Side-chain changes in a nanobody designed against holo-[acyl-carrier-protein] synthase

The target was holo-[acyl-carrier-protein] synthase from Treponema pallidum subsp. pallidum.

Target sequence: MIIGVGIDIVEIERFVSWTHNVRLLRRFFHQEEIVDFFKNHMRAQFLATRFAAKEAFGKALGTGLRNMELRNIRVCQNGWGKPRLEVYGAAQAMLAATGGTHIQVSLTHEREVASAIVIIEGEPL

Starting nanobody binder, numbered sequentially along the chain: QVQLQESGGGLVQPGGSLRLSCAASGLISKNNLMSWYRQAPGKERELVATTASDGIVIQYADSVKGRFTISRDNAKNTVSLQMNSLKPEDTAVYYCNLDQSNNNGVVEYWGQGTQVTVSS

Structure prediction before any mutation:
């Protein structure tokens, strides 16, 4: 059962200055996302899509990202390159509070924008 | 639990060199970030250098580029900072930092610090 759906779009330009700023990276990204970012040649769109996914997760919850550290919302990929979301700490607690058990995510970008959709699945409480 | 132990600090003349070392013990994740920070008296703690677990150097502070080199030995869970051409403004307590995740989320660990003093 779908508990919530969230979508977000961001300008990639916003993240160009972030690509060389470890303080901003560590504020908003899981350390595994930071490692993957560097392996992905430090591309700004990599940061933008992951940021959009975190925002979309907050929208799918219906609460936004209040009382959450964005570092605890991680975009990762399987061996086929399909993205998935893992959540930890307060983000995991909030997911469980909605009855959510599974998270679906899709990412895309074009020249100037990045977008993400998040679907939370589970049993409403 | 993770513990970090810095070593290699001391008193050195301007233009001299020191090598700091930080050994991490406990449950260390495969993918992590290790960093050196420093804090001079009356100033805020600032980033000096960061490296990833695969050895990629992520960043040096502008004030240390070309003089300091960060490296790590993952077999020993050790990060080092080679500091050359030391200046009085490099005087600070140097802290090791480990940034990793577990099932409860992202967690940072800090060492106790090691004093570096550059003075003639």
């Amino acid at each position: 059962m779908i508990i919530g759906v969230g979508i977000d779009i961001v300008e990639i330009e916003r993240f160009v200055s972030w690509t060389h700023n470890v303080r901003l990276l560590r504020r908003f990204f899981h350390q595994e996302e930071i490692v993957d970012f560097f392996k992905n040649h430090m591309r700004a769109q990599f940061l933008a899509t992951r940021f959009a996914a975190k925002e979309a997760f907050g929208k799918a919850l219906g609460t936004g990202l209040r009382n959450m550290e964005l570092r605890n919302i991680r975009v990762c990929q399987n061996g086929w390159g399909k993205p998935r979301l893992e959540v930890y700490g307060a983000a995991q607690a909030m997911l469980a509070a909605t009855g959510g058990t599974h998270i679906q995510v899709s990412l895309t970008h074009e020249r100037e924008v990045a977008s993400a959709i998040v679907i939370i699945e589970g049993e409403p409480l | 639990q993770v513990q970090l132990q810095e070593s290699g600090g001391g008193l050195v003349q301007p233009g001299g060199s020191l090598r700091l070392s930080c050994a991490a013990s406990g449950l260390i994740s495969k993918n992590n970030l290790m960093s050196w920070y420093r804090q001079a008296p009356g100033k805020e703690r600032e980033l000096v250098a960061t490296t990833a677990s695969d050895g990629i150097v992520i960043q040096y502070a502008d004030s240390v580029k070309g003089r300091f080199t960060i490296s790590r030995d993952n077999a020993k869970n050790t990060v080092s900072l080679q500091m050359n051409s030391l200046k009085p403004e490099d005087t600070a307590v140097y802290y090791c930092n480990l940034d990793q995740s577990n099932n409860n989320g992202v967690v940072e660990y800090w060492g106790q610090g090691t004093q570096v003093t550059v003075s003639s």

All structures and changes in binding described here were predicted computationally, and none was measured in the laboratory.

When S101K was put into the binder, predicted affinity for the target fell sharply. In the starting design, S101 in CDR3 hydrogen-bonded to target H30 and Q31 and rested against H30. The lysine variant could not be placed reliably on the target, perhaps because a long, positively charged side chain suited this polar site poorly. The starting design remained the running best.

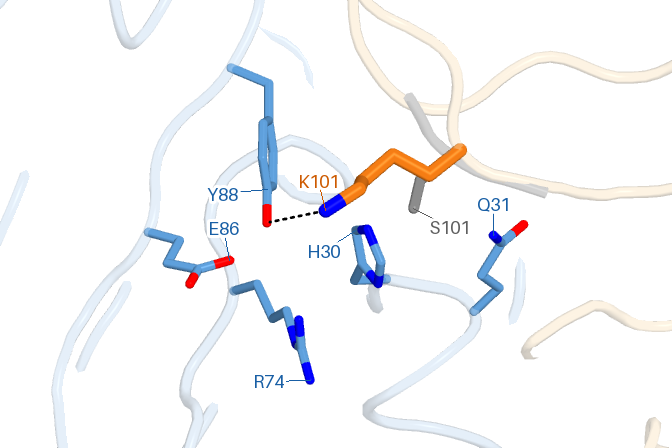
S101K beside target H30, Q31, R74, E86 and Y88, with the old side chain in gray, the new one in orange and target residues in blue. These views use one predicted model apiece and draw its polar contacts as dashes; only those that persist from model to model count as bonds in the text.

Once N102R was made, the modelled interaction with the target was undermined. N102 in CDR3 had only grazed target Y88, and arginine found no stable partner. So small a difference in contacts did not explain the decline, and the change was dropped.

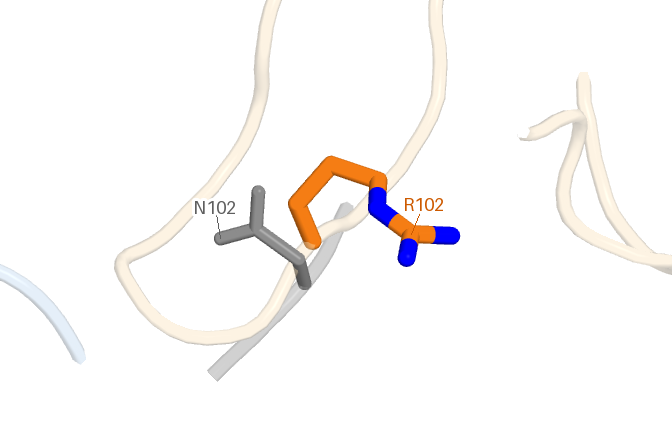
N102R, with no target residue near enough to be drawn.

E108D was tried, and binding to the target was predicted to hold steady. Both glutamate and the shorter aspartate formed a salt bridge from this CDR3 position to target R26, suggesting that charge mattered more than reach. E108 was retained.

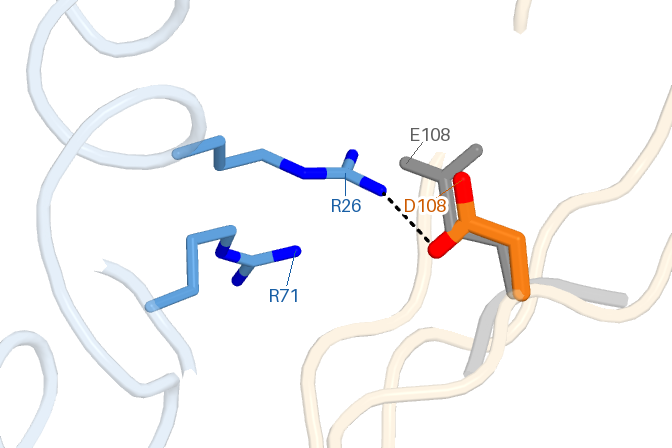
E108D with target R26 and R71.

Judged against the running best, D99Y conferred greatly diminished predicted binding. D99 in CDR3 lay against target R26 and formed salt bridges with both R26 and R71. With tyrosine, no dependable complex emerged. Replacing a compact carboxylate with a bulky, neutral ring probably deprived both arginines of a central partner.

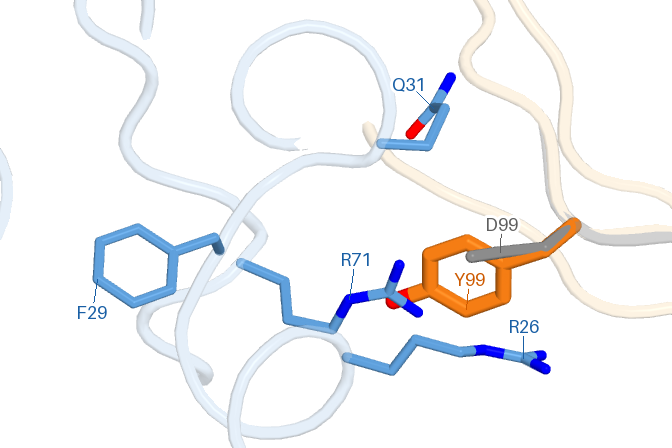
D99Y laid onto the earlier design's pose, with target R26, F29, Q31 and R71.

When V106L was introduced, computed affinity fell steeply. V106 in CDR3 sat against target H30 and R71, while its backbone hydrogen-bonded to target N72. The leucine variant had no well-defined position on the target. Since both residues are hydrophobic, the loss pointed to a tight requirement for size or shape.

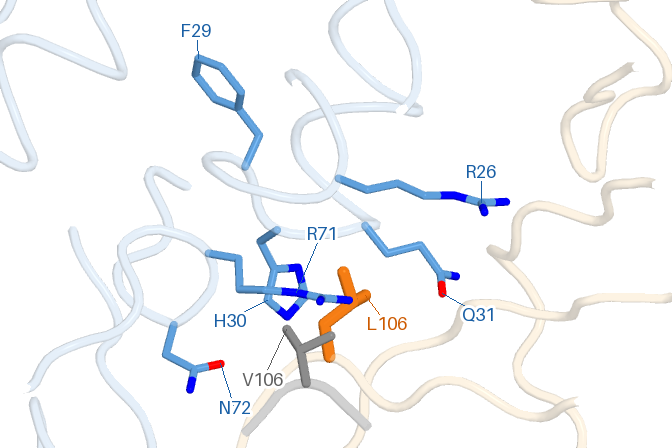
V106L with target R26, F29, H30, Q31, R71 and N72.

Once G105E was made, the predicted interaction was weakened. Like the glycine it replaced in CDR3, glutamate only brushed target N72, Y88 and G89. Elsewhere, binder N31 gained a backbone hydrogen bond to target Q31 and binder N104 settled against target Y88, while binder L33 lost its packing with target Q31. Glycine may have permitted a loop shape less accessible to glutamate, and it was kept.

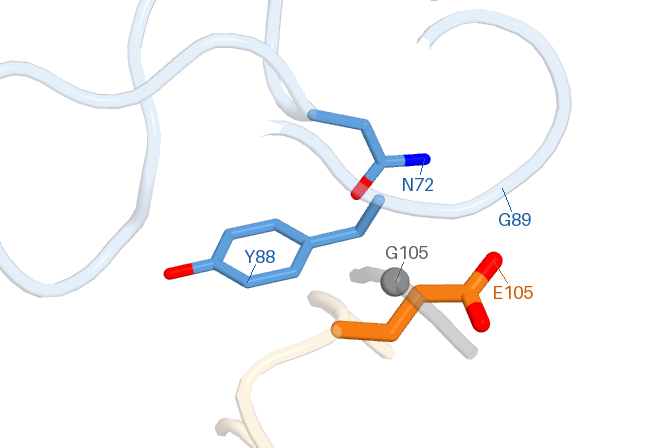
G105E with target N72, Y88 and G89.

S101H was tried, and modelled binding stayed about level. Histidine gave up the serine's hydrogen bonds to target H30 and Q31, but lay against both H30 and target Y88. The added ring contact may have offset the lost polar ones. The change was not carried forward.

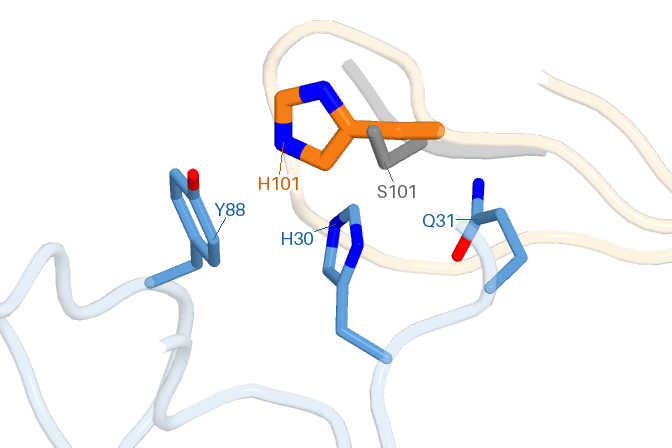
S101H with target H30, Q31 and Y88.

Compared with the running best, L33Y conferred much poorer predicted binding. L33 in CDR1 nestled against target R26 and Q31, whose side chains offer nonpolar stems beneath their polar tips. The tyrosine variant yielded no trustworthy bound arrangement, plausibly because its larger, hydroxyl-bearing ring did not fit there.

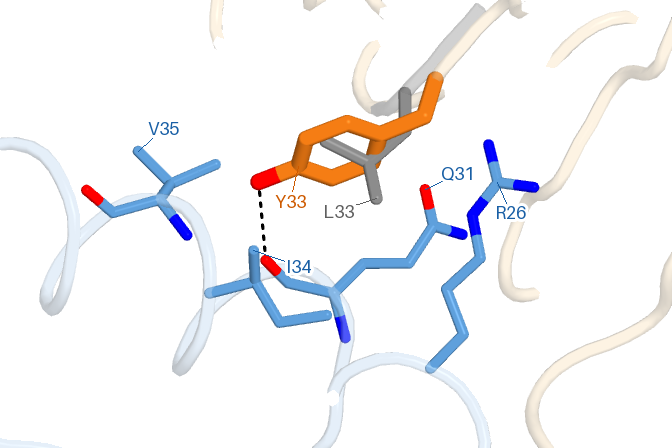
L33Y with target R26, Q31, I34 and V35.

When T50N was put into the binder, expected affinity dropped markedly. T50 in CDR2 made only glancing contact with target V22, yet with asparagine the binder's placement became uncertain. An amide may suit the neighboring valine less than threonine's methyl group does, although that faint contact hardly accounted for the size of the loss.

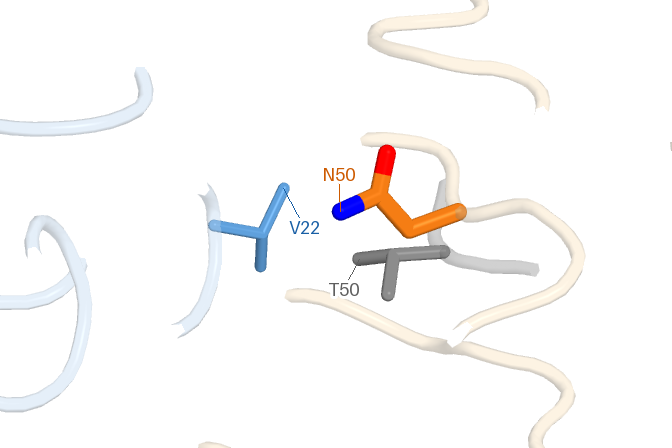
T50N with target V22.

Once V106Q was made, the computed interaction was severely undermined. Valine had fitted against target H30 and R71, with a backbone hydrogen bond to target N72, whereas glutamine gave no reliable complex. Together with V106L, this suggested that the site disfavored longer side chains, whether polar or hydrophobic.

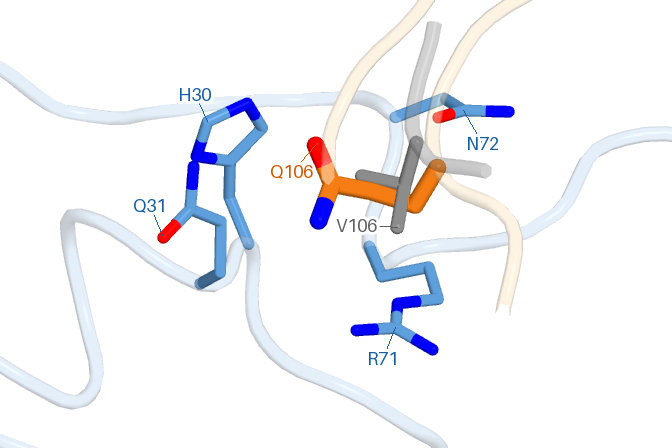
V106Q with target H30, Q31, R71 and N72.

D54E was tried, and predicted binding was essentially unchanged. D54 in CDR2 skimmed target V35 and K39, and the longer glutamate reached K39 to form a salt bridge. Such a pair may gain little once the costs of shedding water and ordering flexible side chains are paid. D54 was retained.

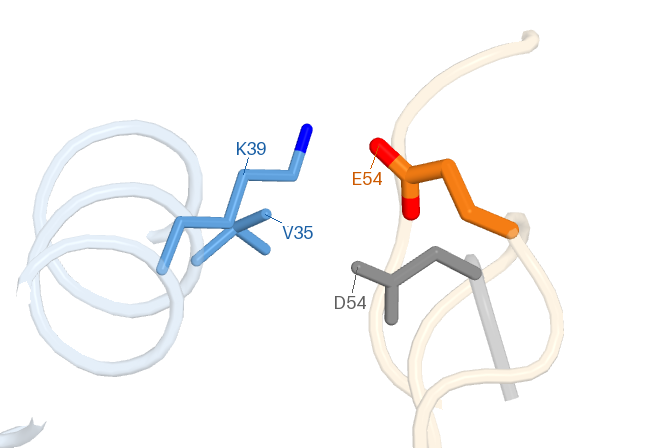
D54E with target V35 and K39.

Judged against the running best, I56N conferred no clear change in modelled binding. Neither residue at this CDR2 position made lasting contact with the target, which may explain the tolerance. Binder N31 gained a backbone hydrogen bond to target Q31 and binder T50 closed onto target V22, without net benefit. The starting design was still the running best.

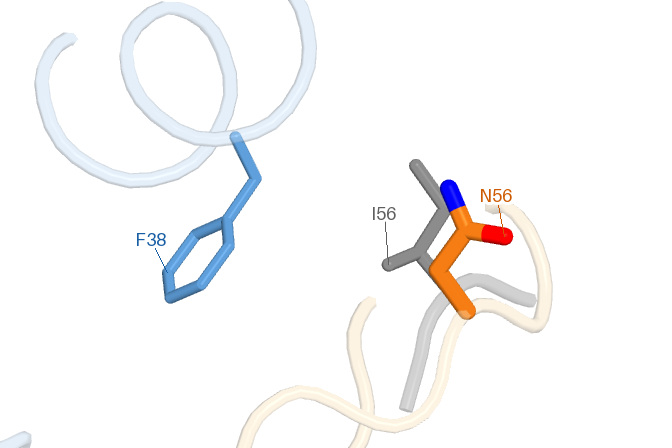
I56N with target F38.

When S101V was introduced, predicted affinity fell heavily. Serine had hydrogen-bonded to target H30 and Q31, and the valine variant could not be positioned with confidence. Neither bulk nor the loss of those bonds was a sufficient explanation, because histidine had been tolerated. The site appeared to prefer a polar, largely uncharged residue to branched, hydrophobic valine or cationic lysine.

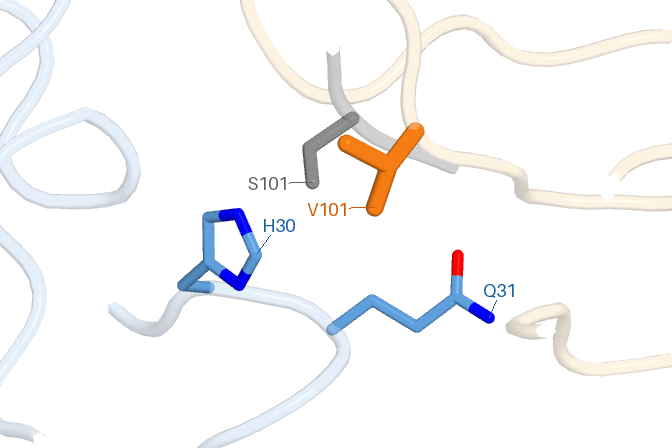
S101V with target H30 and Q31.

Once I56L was made, the predicted interaction with the target was strengthened. Isoleucine had lacked a consistent partner, whereas leucine lay against target K39. Moving the branch point one carbon outward probably let it reach the lysine's hydrocarbon stem, a contact that asparagine had also failed to make. This variant became the running best.

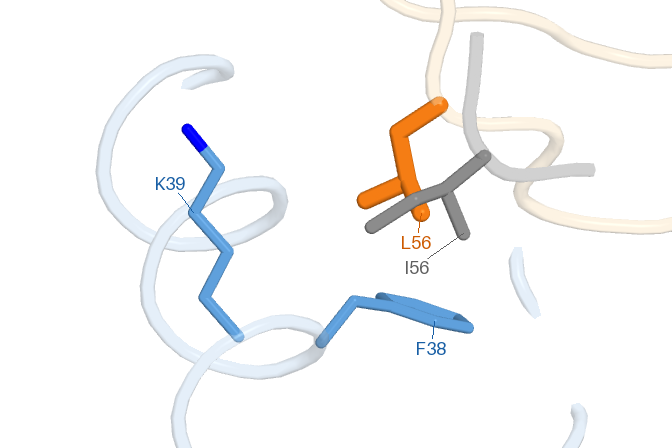
I56L with target F38 and K39.

L33E was tried on the I56L design, and computed binding dropped steeply. In that design, binder L33 rested on target Q31, and glutamate left the complex poorly defined. Although target R26 was nearby, so were the hydrophobic I34 and V35, which may have made a charge costly. With L33Y, this suggested a need for a medium-sized nonpolar residue, and leucine stayed.

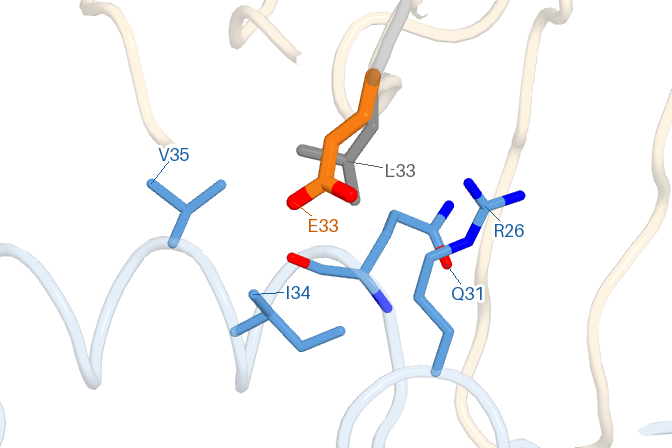
L33E laid onto the earlier design's pose, with target R26, Q31, I34 and V35.

Judged against the running best, which now carried I56L, S101H again conferred no appreciable change in predicted binding. Here serine both hydrogen-bonded to and leaned on target H30. Histidine preserved those interactions and added packing with target Y88, but the extra contact brought no evident advantage. S101 was retained.

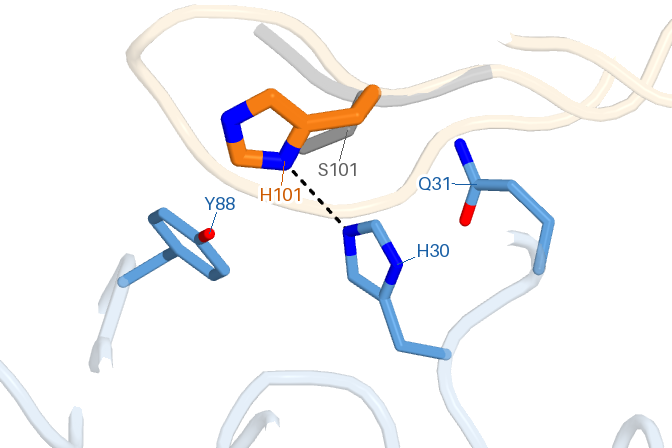
S101H with target H30, Q31 and Y88.

When Q100T was put into the binder, predicted affinity rose. Both residues at this CDR3 position made only marginal contact with target Q31, and the neighboring binder S101 lost its hydrogen bond and packing with target H30. The contacts therefore did not explain the gain, though threonine may have favored a useful loop conformation. Q100T was carried forward with I56L.

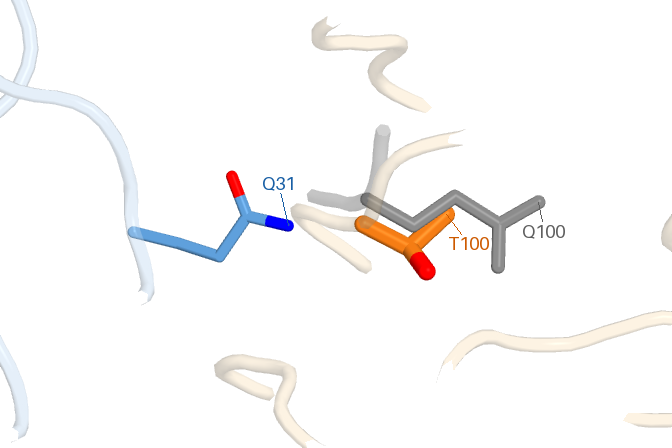
Q100T with target Q31.

Once I58L was made, the modelled interaction was strengthened. Leucine, like isoleucine, sat against target F38 from CDR2, an aliphatic partner for an aromatic ring. Elsewhere, binder L33 gained packing with target R26, and binder D99 gained backbone and side-chain hydrogen bonds to target Q31. Binder L47 lost its packing with target V22, and binder S101 lost its hydrogen bond to target Q31. The benefit may thus have come from a small resettling of the whole interface. The change was kept.

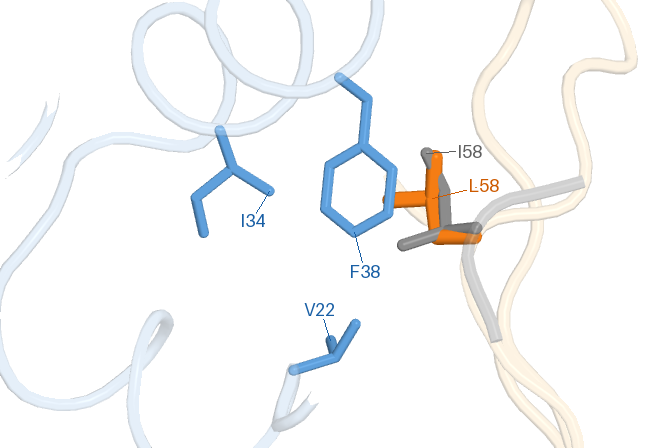
I58L with target V22, I34 and F38.

The best design overall was I56L+I58L+Q100T. It was predicted to bind far better than the starting design, and its interface was modelled with confidence.

Final sequence: QVQLQESGGGLVQPGGSLRLSCAASGLISKNNLMSWYRQAPGKERELVATTASDGLVLQYADSVKGRFTISRDNAKNTVSLQMNSLKPEDTAVYYCNLDTSNNNGVVEYWGQGTQVTVSS

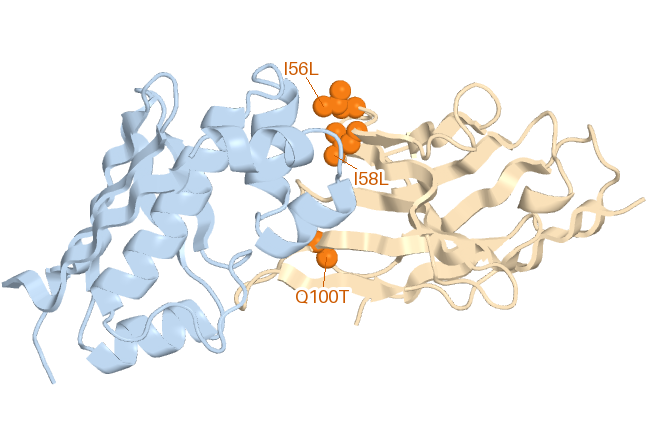
The whole final complex, with the target in pale blue, the binder in pale orange and the side chains changed by I56L+I58L+Q100T as orange spheres.

The predictions favored a binder that surrounded target R26 with acidic and polar groups. Binder D99 formed salt bridges with target R26 and R71, binder E108 also paired with R26, and binder Y37 and N97 hydrogen-bonded to it. Either acid served at position 108, whereas tyrosine at 99 was strongly disfavored. Further hydrogen bonds, from positions that were never varied, included those from binder N31 to target E32 and from binder Q59 to the backbone of target H20 and V22.

Around this polar center, the predictions favored closely fitting, mostly aliphatic binder side chains: leucine at 33 against target R26, Q31 and I34, valine at 106 against target H30, Q31 and R71, threonine at 50 against target V22, and leucines at 56 and 58 against target K39 and F38, respectively. In the binder's CDR3, they also preferred threonine at 100, whose backbone hydrogen-bonded to target Q31 in the final design, along with serine or histidine at 101, asparagine at 102 and glycine at 105. They argued against tyrosine or glutamate at 33, asparagine at 50, lysine or valine at 101, arginine at 102, glutamate at 105 and longer side chains at 106. The predicted gains came from modest changes in shape that left the binder's charges intact.